Student: The target is a bacterial hotdog fold thioesterase, possibly just one domain of it. Its sequence is MNKTFDINKINNINSKTMVGHIGIEILKANKEFVSGRMPVDKRTIQPFGLLHGGASVAFAESLGSFAGSLHINWKKEAVVGVEINANHLKSVRSGWVFGKATPKKIGRKIHVWNIDITNENKELICVSRLTLAIINQKKIKEATNERKN

The starting design, a 63-residue minibinder, is HLSPADAAELWYERQKRRILRQGPAGDPEVREALQELDLEYYAMMMEIKQAELAEEEEEEEEQ

Folding the sequences together gives this model.
């Protein structure tokens, strides 16, 4: 009962996906928030050596999607992204950026998540909002079976 | 027949009941234990989905 879950089990699941390829790590996760970090290095920089705005968006979507998934019945439902927006407020050249996803709305069919991304000095570098749809896994399974037939 | 996802769900429900016998869901220690269980269950379900996708890719490549 007293054993703490090793968050690296989640990070290992991600290791062969885009999330893992660009170095995103989940640091803490529960139903109230998800936090993580992403490196600023060759995997995430744009041609002039600054953190790519698109990498920040991928980071925000990754945190928000995982945060949303903690609120659904994984056997019966799935989370899909609908819309994400971002405002890039400050450049980063090296080190790490840190993200935190918190809920704006956790509805039965729609979630809205806020993601703030900060640098190592805790300065805000990006603000993002993610809209998720919650879809029925039975419909996904039925669609998959039809394609196989 | 019991699929991997059904087996994981049964395991999850048994663990949840064990935790709730120790106290109400509002108890901070019980709430934290339930949150930890949810993360374990998430990891199990994602691994199951990844295995299912790998099998589907093999079938499509054989066609």
């Amino acid at each position: 009962m007293n054993k703490t879950f090793d968050i690296n089990k989640i990070n290992n699941i991600n290791s062969k996906t885009m999330v893992g390829h660009i170095g995103i790590e989940i640091l803490k996760a529960n139903k109230e928030f998800v936090s993580g970090r992403m490196p600023v290095d060759k995997r995430t920089i744009q041609p002039f050596g600054l953190l790519h705005g698109g990498a920040s968006v991928a980071f925000a979507e990754s945190l928000g999607s995982f945060a949303g998934s903690l609120h659904i019945n994984w056997k019966k439902e799935a989370v899909v992204g609908v819309e994400i927006n971002a405002n890039h407020l400050k450049s980063v050249r090296s080190g790490w950026v840190f993200g935190k996803a918190t809920p704006k709305k956790i509805g039965r069919k729609i979630h809205v998540w806020n993601i703030d991304i900060t640098n190592e000095n805790k300065e805000l570098i990006c603000v993002s909002r993610l809209t998720l749809a919650i879809i029925n896994q039975k419909k996904i399974k039925e669609a998959t079976n039809e394609r196989k037939n | 027949h019991l699929s991997p996802a059904d087996a994981a769900e049964l395991w999850y429900e048994r663990q949840k009941r064990r935790i709730l016998r120790q106290g109400p869901a509002g108890d901070p220690e019980v709430r934290e234990a339930l949150q930890e269980l949810d993360l374990e269950y998430y990891a199990m379900m994602m691994e199951i989905k990844q295995a299912e996708l790998a099998e589907e890719e093999e079938e499509e490549e054989e066609q």

Where does it sit on the target?

Tutor: Its second helix lies across the target's F5, I10, I13, F66, L70 and W74, a nonpolar patch bordered by K9, K31 and K75. Its first helix reaches that last lysine. All structures and outcomes here come from prediction, not measurement, and real binding may differ.

Student: How does a mutant with D6V and E40T fare against the starting design?

Tutor: It is predicted to fare worse. The binder's D6 forms a salt bridge with the target's K75, while its E40 pairs with the target's K9 and touches F5. The mutant has no reliable placement, plausibly because neither new residue carries a charge.

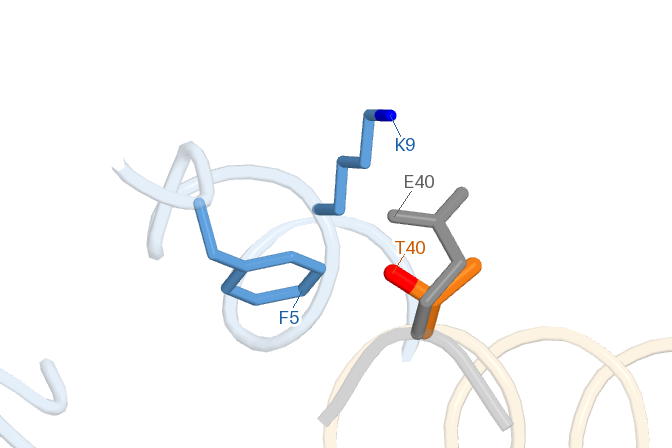
E40T near the target's F5 and K9, with the old side chain gray, the new one orange and target residues blue. The close-ups each come from a single predicted structure, whose polar contacts are dashed; the text goes by what most predictions agree on, which may be fewer bonds.

Student: What's the binding outcome of Q35E, L39Q and Y41L?

Tutor: A large predicted reduction, with no dependable docking. Originally, Q35 meets the target's N30, L39 nestles among its F5, A29 and L70, and Y41 leans on its W74. Polar glutamine probably suits that greasy hollow poorly, though the other mutations may contribute.

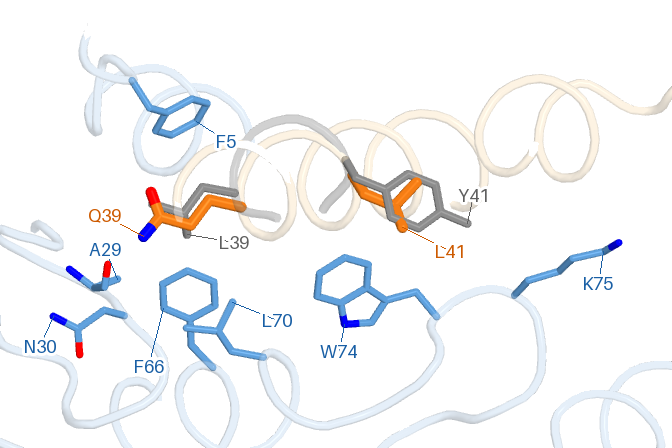
L39Q and Y41L, overlaid on the earlier pose, near the target's F5, A29, L70 and W74.

Student: Would E9A with D38S help or hurt?

Tutor: Neither, really, in the prediction. Alanine still touches the target's K75 but loses the salt bridge, and serine gives up the one with the target's K31. Both charge pairs seem dispensable. We keep the starting design.

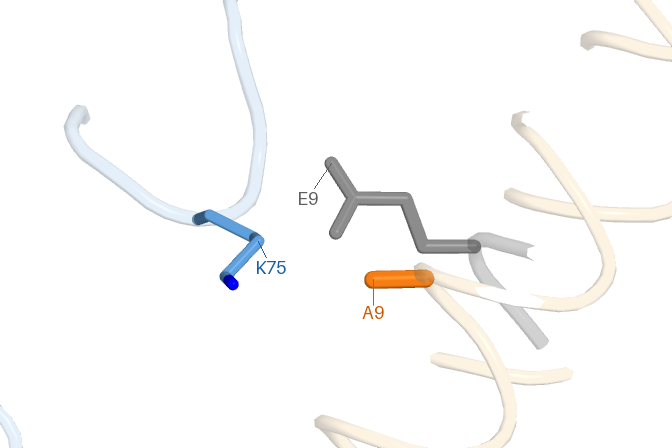
E9A beside the target's K75.

Student: What happens to binding with E9D and E36L?

Tutor: It is expected to go down, and the placement becomes uncertain. The binder's E36 rests against the target's T4 and F5 and hydrogen bonds to the F5 backbone, which a leucine side chain cannot do. Since even alanine is tolerated at binder position 9, I suspect E36L more.

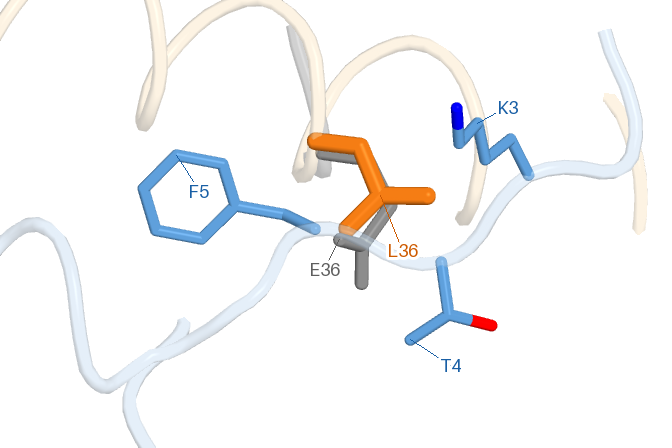
E36L, overlaid on the earlier pose, beside the target's K3, T4 and F5.

Student: Verdict on E40Y, A43H and E47D?

Tutor: Strongly detrimental, as modelled. Tyrosine cannot replace E40's salt bridge with the target's K9. Histidine adds polar bulk where A43 only grazes the target's F5, I10 and I13, and aspartate shortens a side chain that reaches I13. No trustworthy complex emerges to separate these effects.

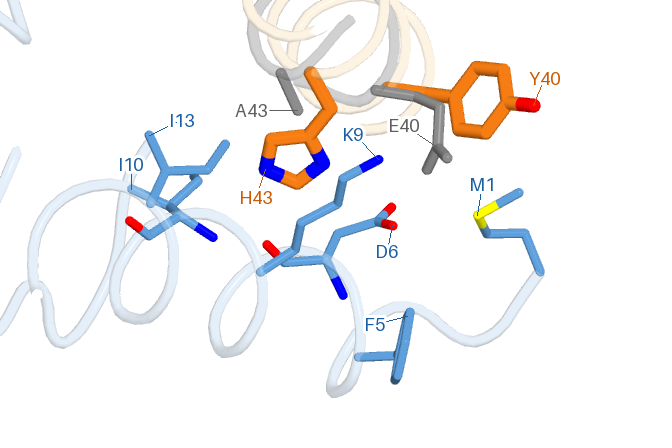
A43H and E40Y near the target's F5, K9, I10 and I13.

Student: How does the mutant with Q22Y and E36N compare?

Tutor: It is predicted to fare better, and becomes the best design so far. Q22 has no lasting partner, whereas tyrosine lies against the target's M1. N36 still touches the target's F5 but hydrogen bonds to the K3 backbone instead. Either may help hold the target's N-terminus, although the binder's E47 loses contact with I13.

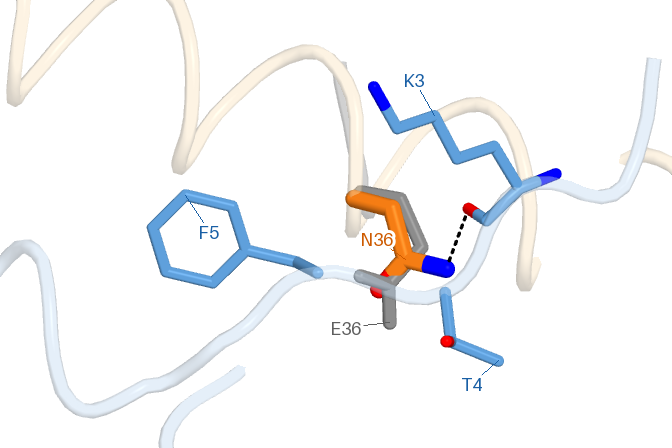
E36N beside the target's K3, T4 and F5.

Student: From there, what's the outcome of Y22R and E40I?

Tutor: A steep predicted reduction, without a convincing pose. Arginine replaces the ring lying on the target's M1, and isoleucine removes the charge that pairs with its K9. Either loss could be responsible.

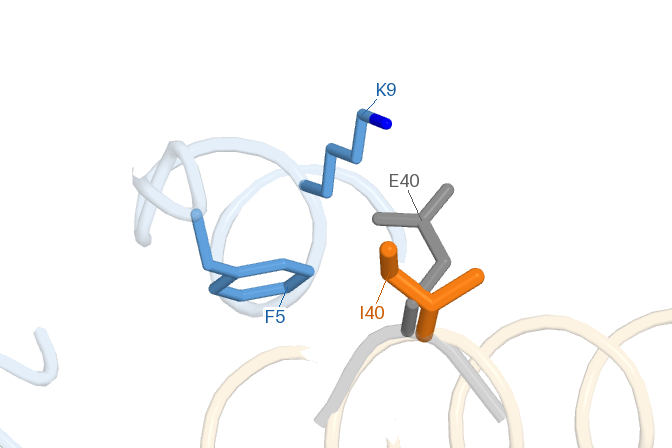
E40I, overlaid on the earlier pose, near the target's F5 and K9.

Student: Would Y22M with A43L help or hurt?

Tutor: Neither is expected, so we don't keep them. Methionine maintains the contact with the target's M1. Leucine reaches the target's F5, K9, I10 and I13, far more than alanine does. The binder's E60 also gains a salt bridge with the target's K148, while its L39 loses A29. Extra contacts need not bring a net gain.

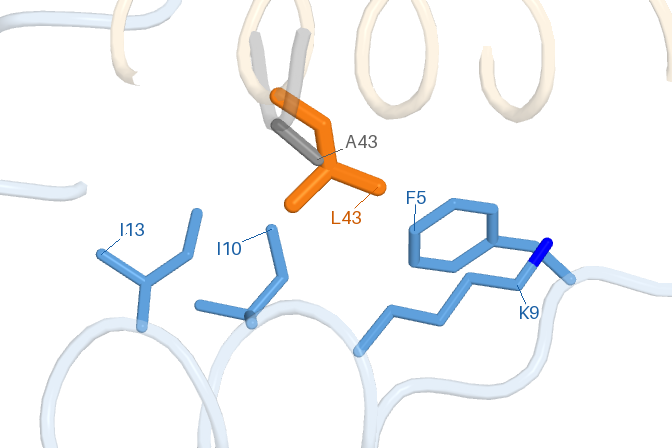
A43L among the target's F5, K9, I10 and I13.

Student: What happens with E40N and Y42R?

Tutor: Predicted binding drops sharply, and no firm placement remains. The binder's Y42 sits among the target's I10, F66 and W74, nonpolar surroundings that probably disfavor arginine's charge. Asparagine also forfeits the salt bridge with the target's K9.

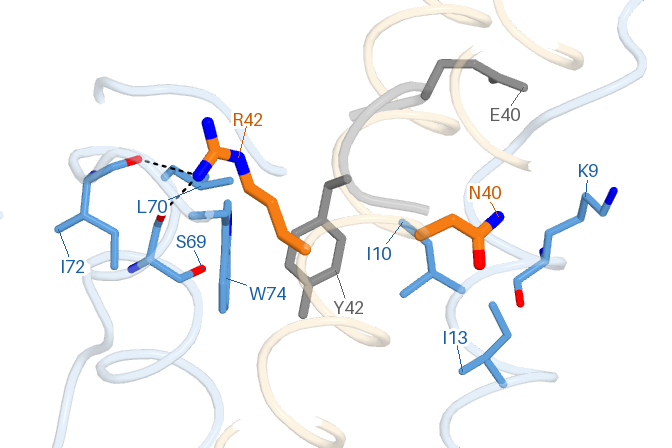
Y42R and E40N near the target's K9, I10, L70 and W74.

Student: Verdict on R31K and D38L?

Tutor: Beneficial in the prediction, making this the best design so far. The binder's new lysine keeps arginine's salt bridge with the target's E32. L38 trades a salt bridge for nonpolar contact with the target's K31 and W74, and the binder's A33 now meets M1. Leucine is the likelier cause, though it isn't tested alone.

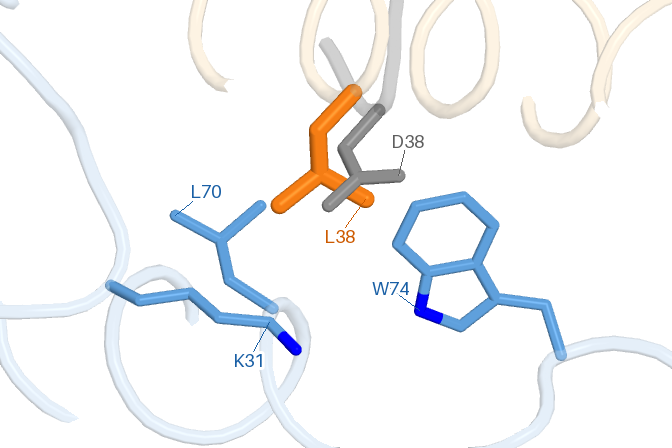
D38L near the target's K31, L70 and W74.

Student: How do E9Y and L39R fare against that design?

Tutor: Far worse, by prediction, with no credible docking. Tyrosine ends the salt bridge with the target's K75, but so does the tolerated alanine. More suspect is arginine, which would bring a charge into the hollow formed by the target's F5, A29 and L70.

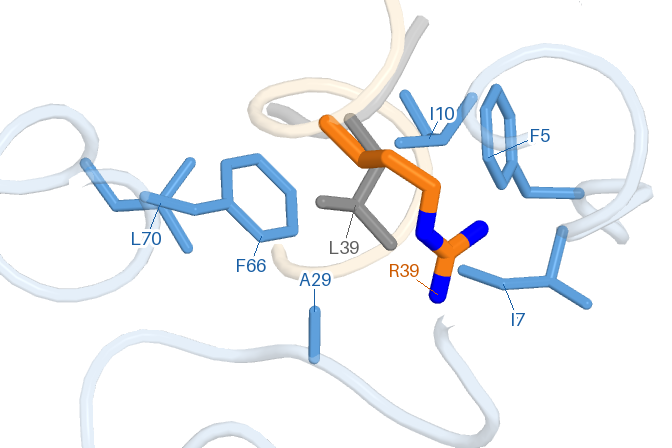
L39R, overlaid on the earlier pose, among the target's F5, A29 and L70.

Student: What's the outcome of L39P, E40I and K49L?

Tutor: No meaningful predicted shift, but the binder docks differently. P39 and I40 lose their hold on the target. L49, replacing a lysine that only brushes the target's Q137, now meets its F5, F66 and L70. Another leucine seems to take over the patch, so this doesn't show that L39 and E40 are dispensable in the original arrangement. The mutant isn't kept.

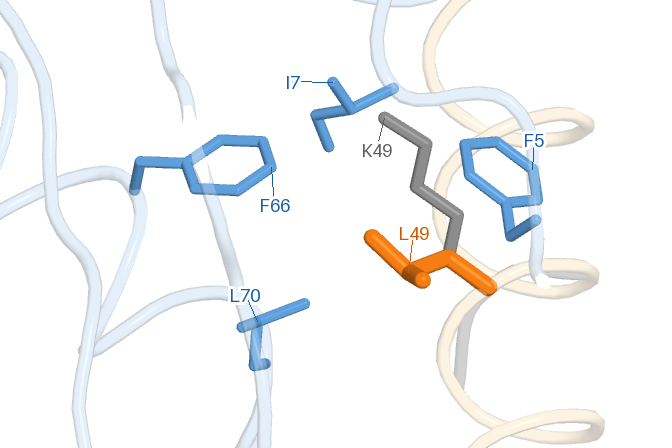
K49L near the target's F5, F66 and L70, with the old binder overlaid on the new pose.

Student: Would E9Q, M46E and E56D help or hurt?

Tutor: They are expected to hurt badly, leaving the pose unresolved. The binder's M46 lies against the target's I13, an unpromising neighbor for charged glutamate. That is my main suspect, since E9's salt bridge with the target's K75 appears optional and E56 has no regular partner.

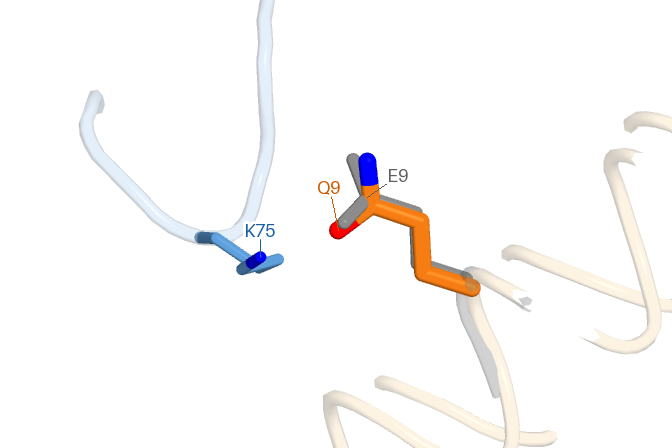
E9Q, overlaid on the earlier pose, beside the target's K75.

Student: What happens with D6Q and I19E?

Tutor: Modelled binding falls a long way, with no settled placement. Glutamine removes D6's charge pairing with the target's K75. I19 only skims the target's M1, so glutamate there might instead disturb the binder's own fold.

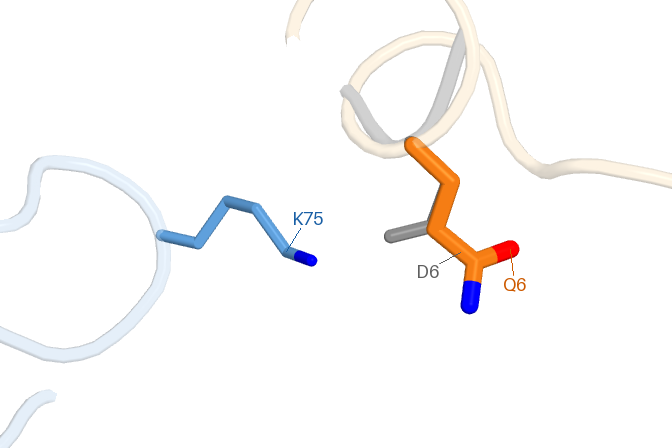
D6Q, overlaid on the earlier pose, beside the target's K75.

Student: Verdict on A7R, Q35D and M46Q?

Tutor: Predicted to be beneficial, so this becomes the best design so far. R7, like the alanine, stays clear of the target. D35 keeps the contact with the target's N30, despite a like charge nearby at E32, and Q46 still touches its I13. These contacts don't explain the gain.

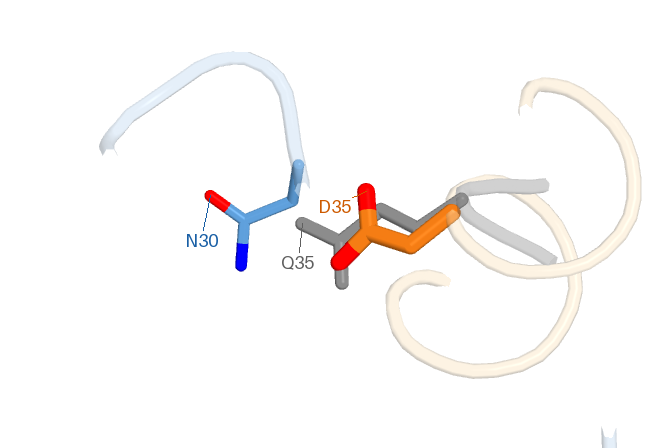
Q35D beside the target's N30.

Student: How does a mutant with L38I, E40P and A43V compare?

Tutor: It is predicted to fare much worse. I38 keeps the target's L70 and W74 but loses its K31. P40 keeps F5 but loses the K9 salt bridge, while V43 touches F5 and I13. The binder's Y22 and D35 also lose their contacts, and N36 its hydrogen bond. Proline may distort the helix, and both β-branched residues are poorer helix formers than those they replace.

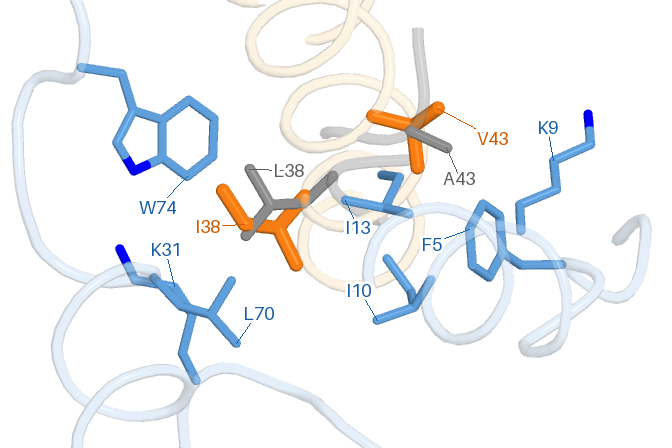
L38I and A43V near the target's F5, I13, K31, L70 and W74.

Student: What's the outcome of R18E and E57G?

Tutor: No meaningful shift is expected. Neither binder position engages the target before or after, which probably explains it. These aren't carried forward.

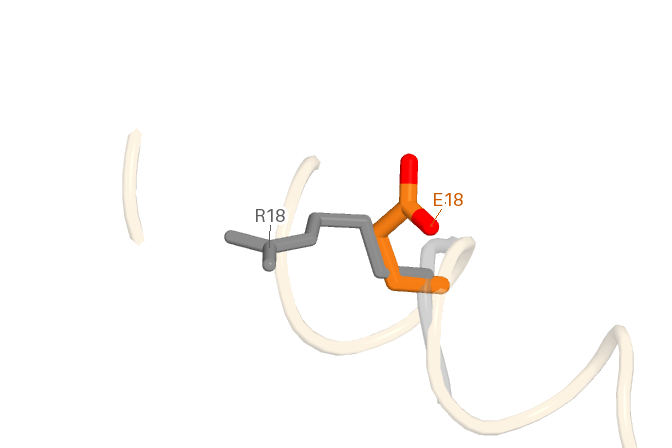
R18E, with no target residue close enough to draw.

Student: Which design is best overall?

Tutor: The one carrying A7R, Q22Y, R31K, Q35D, E36N, D38L and M46Q. It is predicted to bind far better than the start, with a confidently modelled interface. Its sequence is HLSPADRAELWYERQKRRILRYGPAGDPEVKEALDNLLLEYYAMMQEIKQAELAEEEEEEEEQ

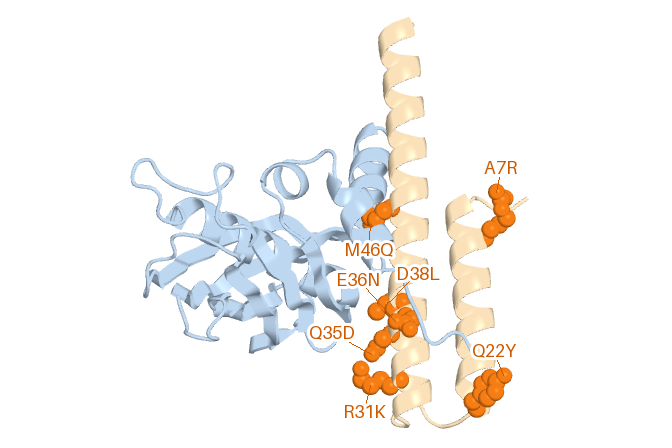
The final complex, with the target pale blue, the binder pale orange and side chains that differ from the start as orange spheres.

Student: So what does this target want from a binder?

Tutor: The predictions favor a helix with a nonpolar face: L39 against the target's F5, A29 and L70, Y42 against I10, F66 and W74, and L38, Y41 and M45 around W74. At the target's N-terminus, they favor tyrosine or methionine at binder position 22 and a hydrogen-bonding side chain such as asparagine at 36.

At the rim, they favor keeping the binder's D6 and E40 opposite the target's K75 and K9, with K31 facing the target's E32. The salt bridges from binder positions 9 and 38 look expendable. Alanine or leucine suits 43, and uncharged glutamine or methionine suits 46.

They disfavor polar or charged residues at 39, arginine at 42, glutamate at 46, and proline within the contact helix if this pose is to be kept. Because every mutant combines mutations, each of these preferences remains an inference.